The starting design was a 71-residue minibinder that lay against a bacterial NADH dehydrogenase with two helices and the loop between them. All binding outcomes and structures described here came from computation, and none was measured.

Target sequence: MLSEATRSAIRGEVERYPHKKTALLPSLKLAQREAGWLSSDTLAEVADLVGVPHSNAVELATFYSMLFTVPVPKTRVEVCVQLPCALVGAEQTAEQIARGVGVELHGPPHRRHGVSPDGAIEVGTTVECYGACHRAPMCRVGDDYVEHLDSDEAVARLVADLKRR

Starting binder: GRRERIRRMRNFLELVRYNLDEFPYDEEELRELYEALVRYIRRFGRRTGDYELAREAERELEHIYRRYLGR

This is the structural model for those sequences.
Amino acid sequence: MLSEATRSAIRGEVERYPHKKTALLPSLKLAQREAGWLSSDTLAEVADLVGVPHSNAVELATFYSMLFTVPVPKTRVEVCVQLPCALVGAEQTAEQIARGVGVELHGPPHRRHGVSPDGAIEVGTTVECYGACHRAPMCRVGDDYVEHLDSDEAVARLVADLKRR
Amino acid sequence: GRRERIRRMRNFLELVRYNLDEFPYDEEELRELYEALVRYIRRFGRRTGDYELAREAERELEHIYRRYLGR
């Protein structure tokens, strides 16, 4: 759900234009700035604030390539926490990575996640097998696998790399 | 502190429960995992000096495992 600051900004956009449909695109951009992407709930909320049918918001969001209707992380890190990985410290590895990039992890242990304050890095845990448990602790960065995260130095190298992206 | 150790062990046991429910381990795998899990908990106790927490965690692991090993 959108913050009151964003809702207020959207109401301001509606007042700037003689036709409320004209305010829809700038309002969706404001919502996306806060939320990162436009979920169906967010699209419905913006449509309600602007005073147009929900289908108008969906059509506009799917038409413009700069509007994202699916999550669009800049850099996404997923740490495997299946039992073979957990037994070699994967949960602590995930905490180290998150701490290094300024991410707070929330949620149940098998699906924790968080995003850095600048929105650039998402870190999470998963039980979906990567087929590399003998190379644990390990993670995926985007589509790349990073293996043998079994020392403070290996984790520090990864954190430095994530910050450079 | 001890609060953080309790949180870490509680999270670990929750993860164990979830994995045992989610993945279809056979009986041999369950027994091998049990031995590895006991070793992990005992190592945690030795490294932290918190033997009471480790004993409590091992008892909870036994409880979790009753559902998966034949009785």

On the binder's first helix, Leu15 sat among the target's Val81, Glu91, Pro109 and His110, while Arg7 formed a salt bridge with target Glu95. Binder Val16, Asn19, Tyr25 and Leu33 gathered around target Leu83, and Ala36, Leu37 and Tyr40 of the second helix covered target Leu87. Each design was made from, and compared with, the best one so far, called the parent sequence.

## Design 1: N19I and L37I

The swaps N19I and L37I together increased predicted affinity. In the first helix, Asn19 had touched only target Leu83, whereas Ile19 also reached Gln82 and Val127, a largely nonpolar patch that plausibly suited a hydrocarbon better than an amide. In the second helix, Ile37 kept little of leucine's contact with target Leu87.

Elsewhere, binder Phe12 shifted from target Ala86 to Leu87, and binder Arg43 gained a hydrogen bond to the Leu87 backbone. Binder Val16 and Phe23 lost their packing against Leu83 and Gln82, respectively. Neither swap could be credited alone, and both entered the parent sequence.

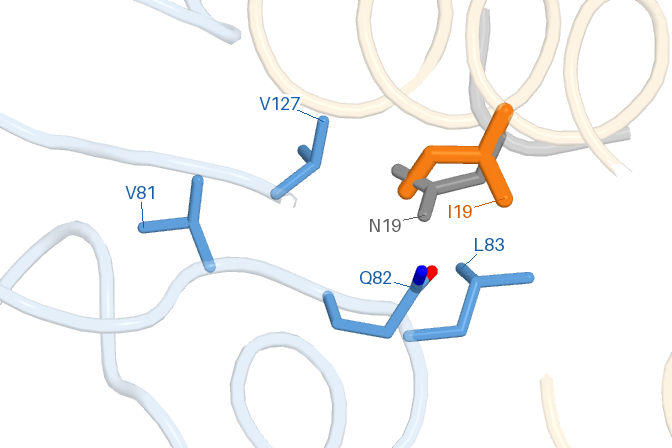
N19I beside target Val81, Gln82, Leu83 and Val127, with the old side chain gray, the new one orange and target residues blue. Dashes in these pictures mark polar contacts in a single prediction; the text counts only contacts that most of the models share.

## Design 2: R31E

R31E was predicted to be harmless but to bring no clear gain. Neither arginine nor glutamate at this second-helix position made lasting contact with the target, which probably explained why reversing the charge mattered so little. The parent sequence kept Arg31.

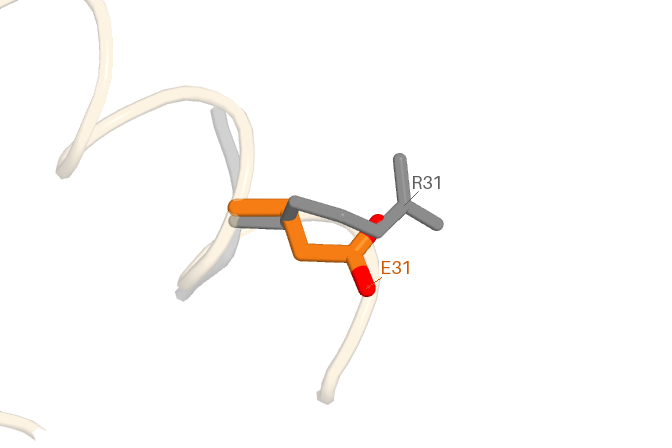
R31E, with no target residue near enough to draw.

## Design 3: F23D and A36L

With F23D and A36L, the modelled interaction got far weaker, and the pair was dropped. Phe23 in the binder's loop had rested on target Val127, and Ala36 had grazed target Leu87. The variant could not be placed reliably, so its contacts were unknown. Aspartate may have been a poor partner for valine, or leucine may have crowded the second helix.

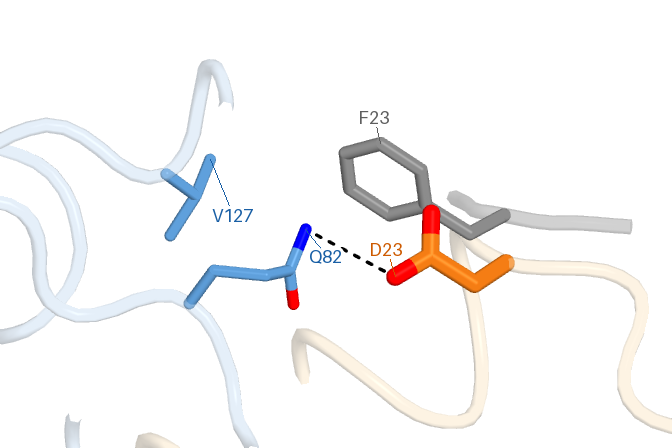
F23D near target Gln82 and Val127.

## Design 4: E14M and I37N

The design carrying E14M and I37N was predicted to bind much more weakly and was set aside. Binder Glu14 had leaned on target Pro109, while Ile37 lay at the edge of target Leu87. No dependable structure emerged. Losing the first-helix charge could have mattered, as could putting asparagine, a polar residue with little helical preference, into the second helix.

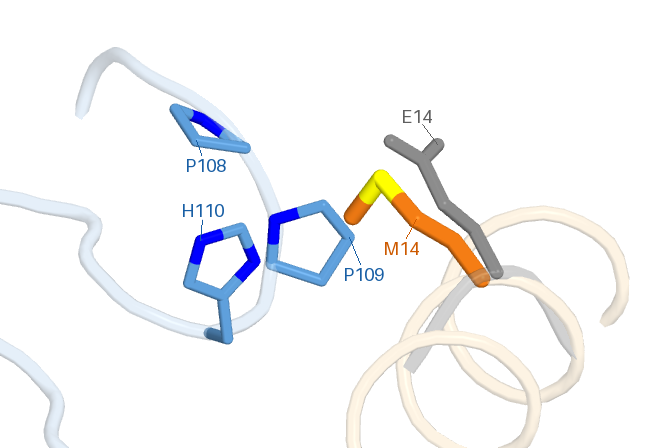
E14M overlaid on the parent pose, near target Pro108, Pro109 and His110.

## Design 5: Y40A

Y40A was expected to hurt severely, so Tyr40 stayed. Its ring had reached from the second helix to cover target Leu87. Although the variant's position was uncertain, a methyl group was probably too small to replace that packing.

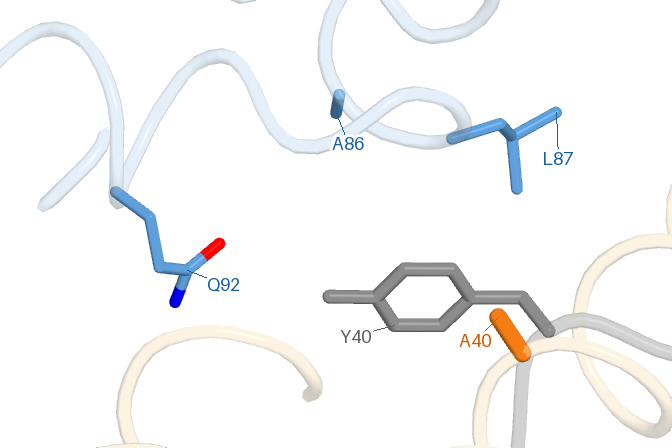
Y40A beside target Ala86, Leu87 and Gln92.

## Design 6: N11S and L69R

Combining N11S with L69R made the modelled interaction stronger. In the first helix, Asn11 had lain against target Pro109, whereas Ser11 formed hydrogen bonds with target Glu91 and Arg112. A hydroxyl can both donate and accept, which would suit these oppositely charged partners. Position 69, near the binder's end, had no persistent target contact before or after. Serine was thus the likelier contributor, though its effect was not isolated, and both swaps were carried forward.

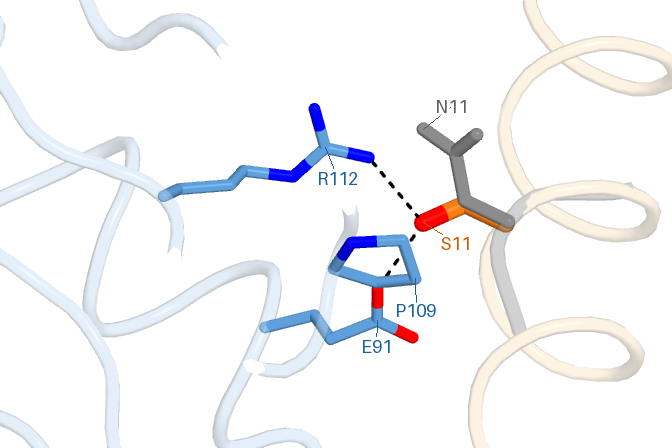
N11S among target Glu91, Pro109 and Arg112.

## Design 7: Y18R

Predicted affinity decreased sharply with Y18R, which was not kept. Tyr18 of the first helix had packed against target His110, and the arginine variant had no trustworthy placement. A flexible, charged chain may have been unable to stand in for an aromatic ring, especially beside a target loop already bearing arginines.

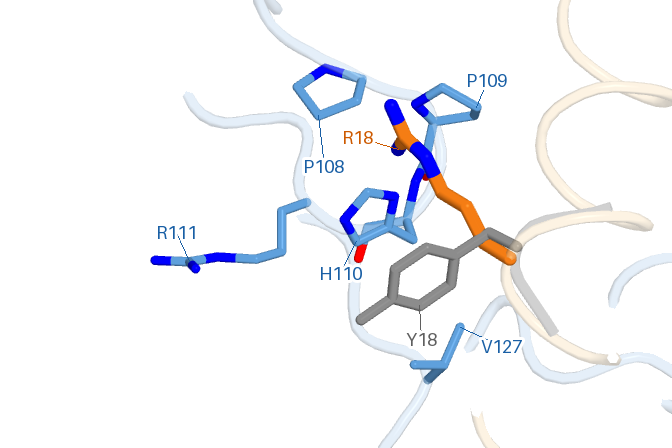
Y18R overlaid on the parent pose, with target Pro108, Pro109, His110, Arg111 and Val127.

## Design 8: L33W

The L33W design was predicted to bind more tightly. Leu33 in the second helix had met only target Leu83, but Trp33 spanned Leu83, Pro84 and Leu87. Binder Tyr25 also regained contact with Leu83. The broad indole ring apparently covered this hydrophobic stretch of target helix more fully, and Trp33 joined the parent sequence.

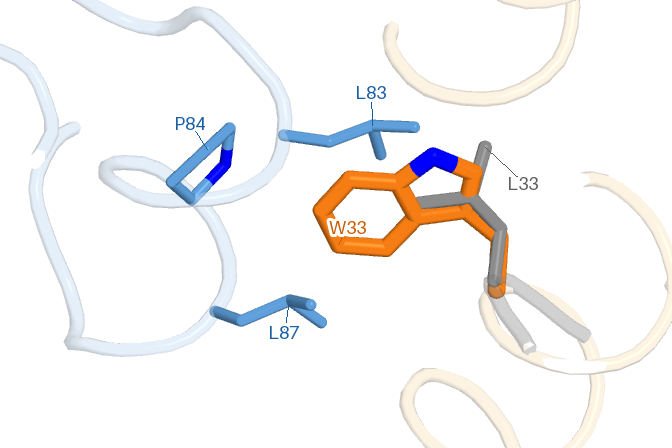
L33W against target Leu83, Pro84 and Leu87.

## Design 9: S11V and V16L

S11V with V16L was predicted to be very harmful, and neither was retained. Valine lacked the hydroxyl through which binder Ser11 had bonded to target Glu91 and Arg112. Binder Val16 had only brushed target Leu83, and a longer leucine might have fitted poorly. Without a credible complex, these explanations could not be separated.

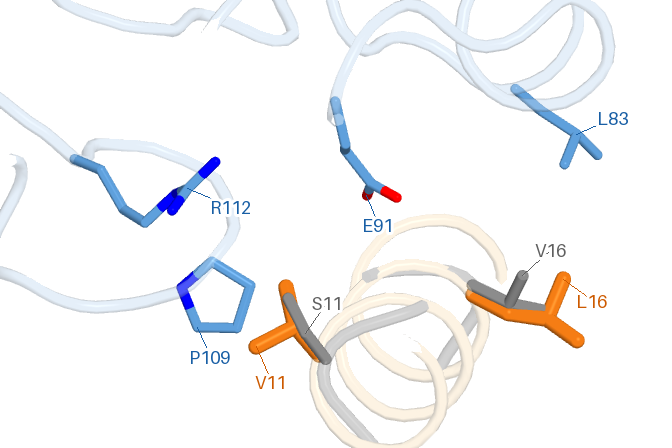
S11V and V16L with target Leu83, Glu91, Pro109 and Arg112.

## Design 10: S11E and L15G

The modelled interaction became much weaker after S11E and L15G, leaving the parent sequence unchanged. The new contacts were uncertain, but glycine removed the side chain that had nestled among target Val81, Glu91, Pro109 and His110, and may have loosened the first helix. Glutamate, meanwhile, replaced the hydrogen-bonding serine with an acid near target Glu91.

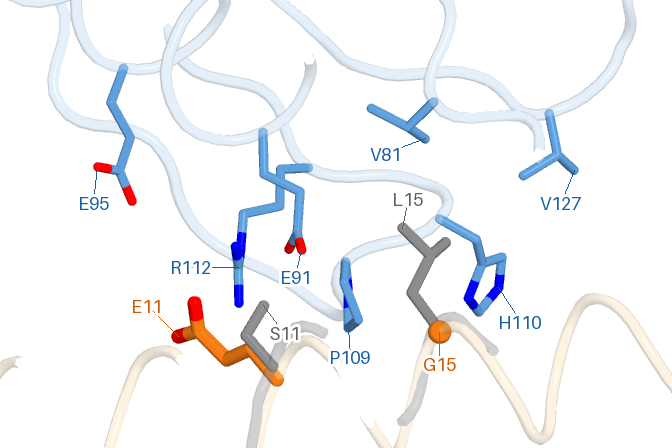
L15G and S11E overlaid on the parent pose, with target residues including Val81, Glu91, Pro109, His110 and Arg112.

## Design 11: V16T and A36D

V16T and A36D were together expected to hurt greatly and were discarded. Binder Val16 and Ala36 had made only glancing contact with target Leu83 and Leu87, respectively, and the variant found no convincing pose, so contacts explained little. Polar groups, particularly a charged aspartate, may have been costly beside these leucines.

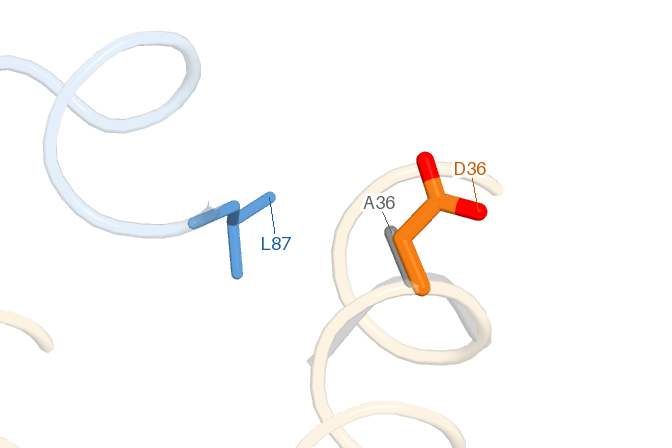
A36D overlaid on the parent pose, beside target Leu87.

## Design 12: S11E

On its own, S11E decreased predicted affinity. Binder Glu11 packed against target Pro109 and formed a salt bridge with Arg112, in place of serine's hydrogen bonds to Glu91 and Arg112. Binder Tyr25 lost target Leu83, although binder Glu4 also ceased to lie near the like-charged target Glu95. Repulsion from Glu91 may have outweighed the new salt bridge, and Ser11 was kept. The milder loss than in design 10 suggested that L15G had done additional harm there.

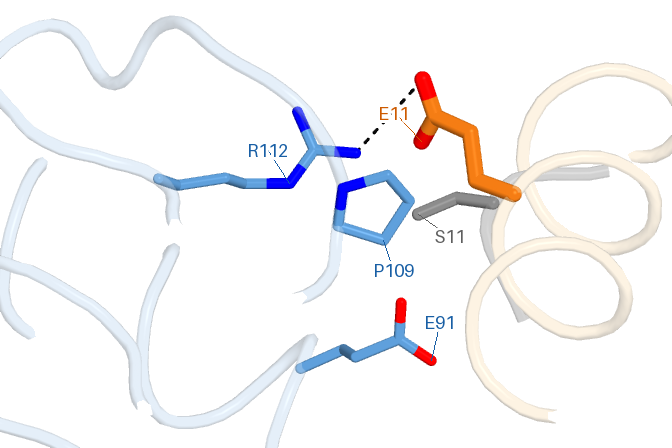
S11E among target Glu91, Pro109 and Arg112.

## Design 13: F23G and R43L

A binder with F23G and R43L was predicted to bind far more weakly and went no further. In the parent sequence, Phe23 lay against target Gln82 and Val127, and Arg43 bonded from the second helix to the backbone of target Leu87. Glycine offered no ring and leucine no side-chain hydrogen bond donor. Either loss could have been responsible, as the variant's binding mode was unresolved.

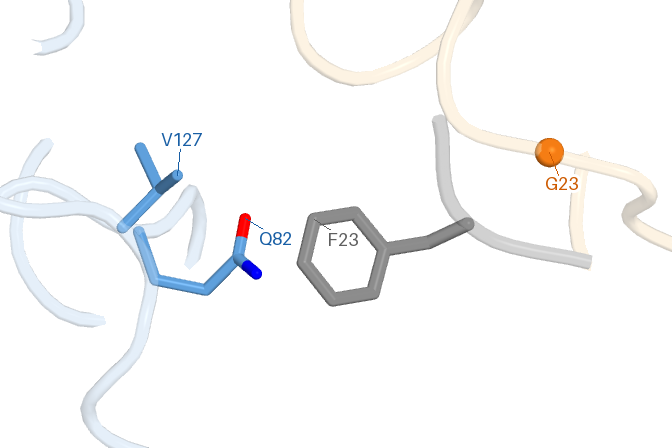
F23G near target Gln82 and Val127.

## Design 14: E14K

The single swap E14K was predicted to be strongly harmful, and Glu14 remained. Its packing against target Pro109 did not readily explain so large an effect, and lysine yielded no reliable complex. One possibility was that positive charge was unwelcome near the target loop carrying Arg111 and Arg112.

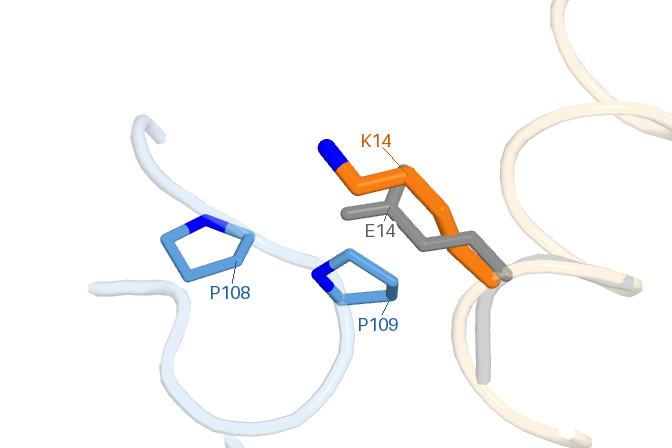
E14K overlaid on the parent pose, near target Pro108 and Pro109.

## Design 15: E14I and L15N

E14I and L15N caused a large decrease in predicted affinity and were not adopted. Both original first-helix residues had touched target Pro109, with Leu15 also reaching Val81, Glu91 and His110. The variant's placement was doubtful. An amide probably suited leucine's enclosed site poorly, but removal of the Glu14 charge may also have contributed.

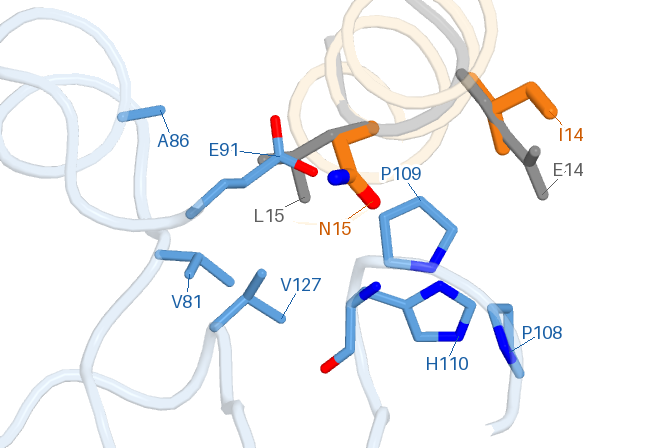
L15N and E14I overlaid on the parent pose, with target residues including Val81, Glu91, Pro109 and His110.

## Design 16: R8M and I19V

With R8M and I19V, both in the first helix, the modelled interaction got much weaker, and the parent sequence stood. Arg8 had only skimmed target Gln92 and Glu95, whereas Ile19 had packed against Gln82, Leu83 and Val127. No clear pose resulted. Valine may have been too short for that patch, or methionine may have forfeited an attraction to Glu95.

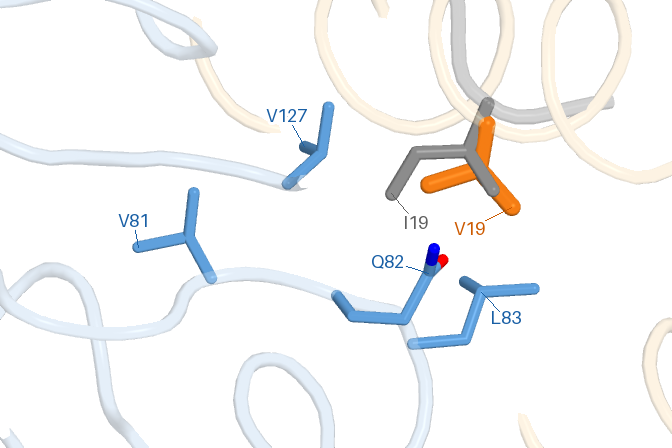
I19V beside target Val81, Gln82, Leu83 and Val127.

## The resulting binder and the target's preferences

Design 8 was the best overall, carrying N11S, N19I, L33W, L37I and L69R. It was predicted to bind far more tightly than the starting design, through a confidently modelled interface.

Final binder: GRRERIRRMRSFLELVRYILDEFPYDEEELREWYEAIVRYIRRFGRRTGDYELAREAERELEHIYRRYRGR

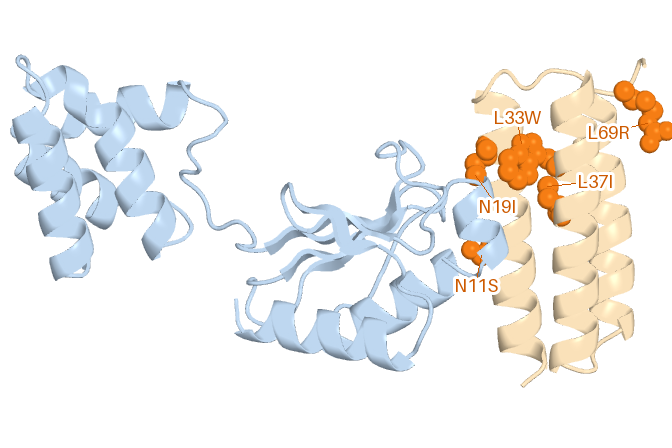
The whole final complex, with the target pale blue, the binder pale orange and side chains that differ from the start as orange spheres.

The predictions favored large nonpolar side chains over the target's Leu83, Pro84, Leu87 and Val127, supplied by binder Ile19, Phe23, Trp33 and Tyr40 with support from Phe12 and Tyr25. Against the target's Pro109 and His110, they favored the binder's acidic Glu14, aliphatic Leu15 and aromatic Tyr18. At binder position 11, a small hydroxyl bridging target Glu91 and Arg112 fared best. Binder Arg7 and Arg43 added polar links to Glu95 and the Leu87 backbone, though neither was tested alone.

Single swaps argued against alanine at binder position 40, arginine at 18, lysine at 14 and glutamate at 11. Paired swaps suggested, less certainly, avoiding smaller or polar residues at 15, 19 and 23, and polar ones at 36 and 37, beside the target's Leu87.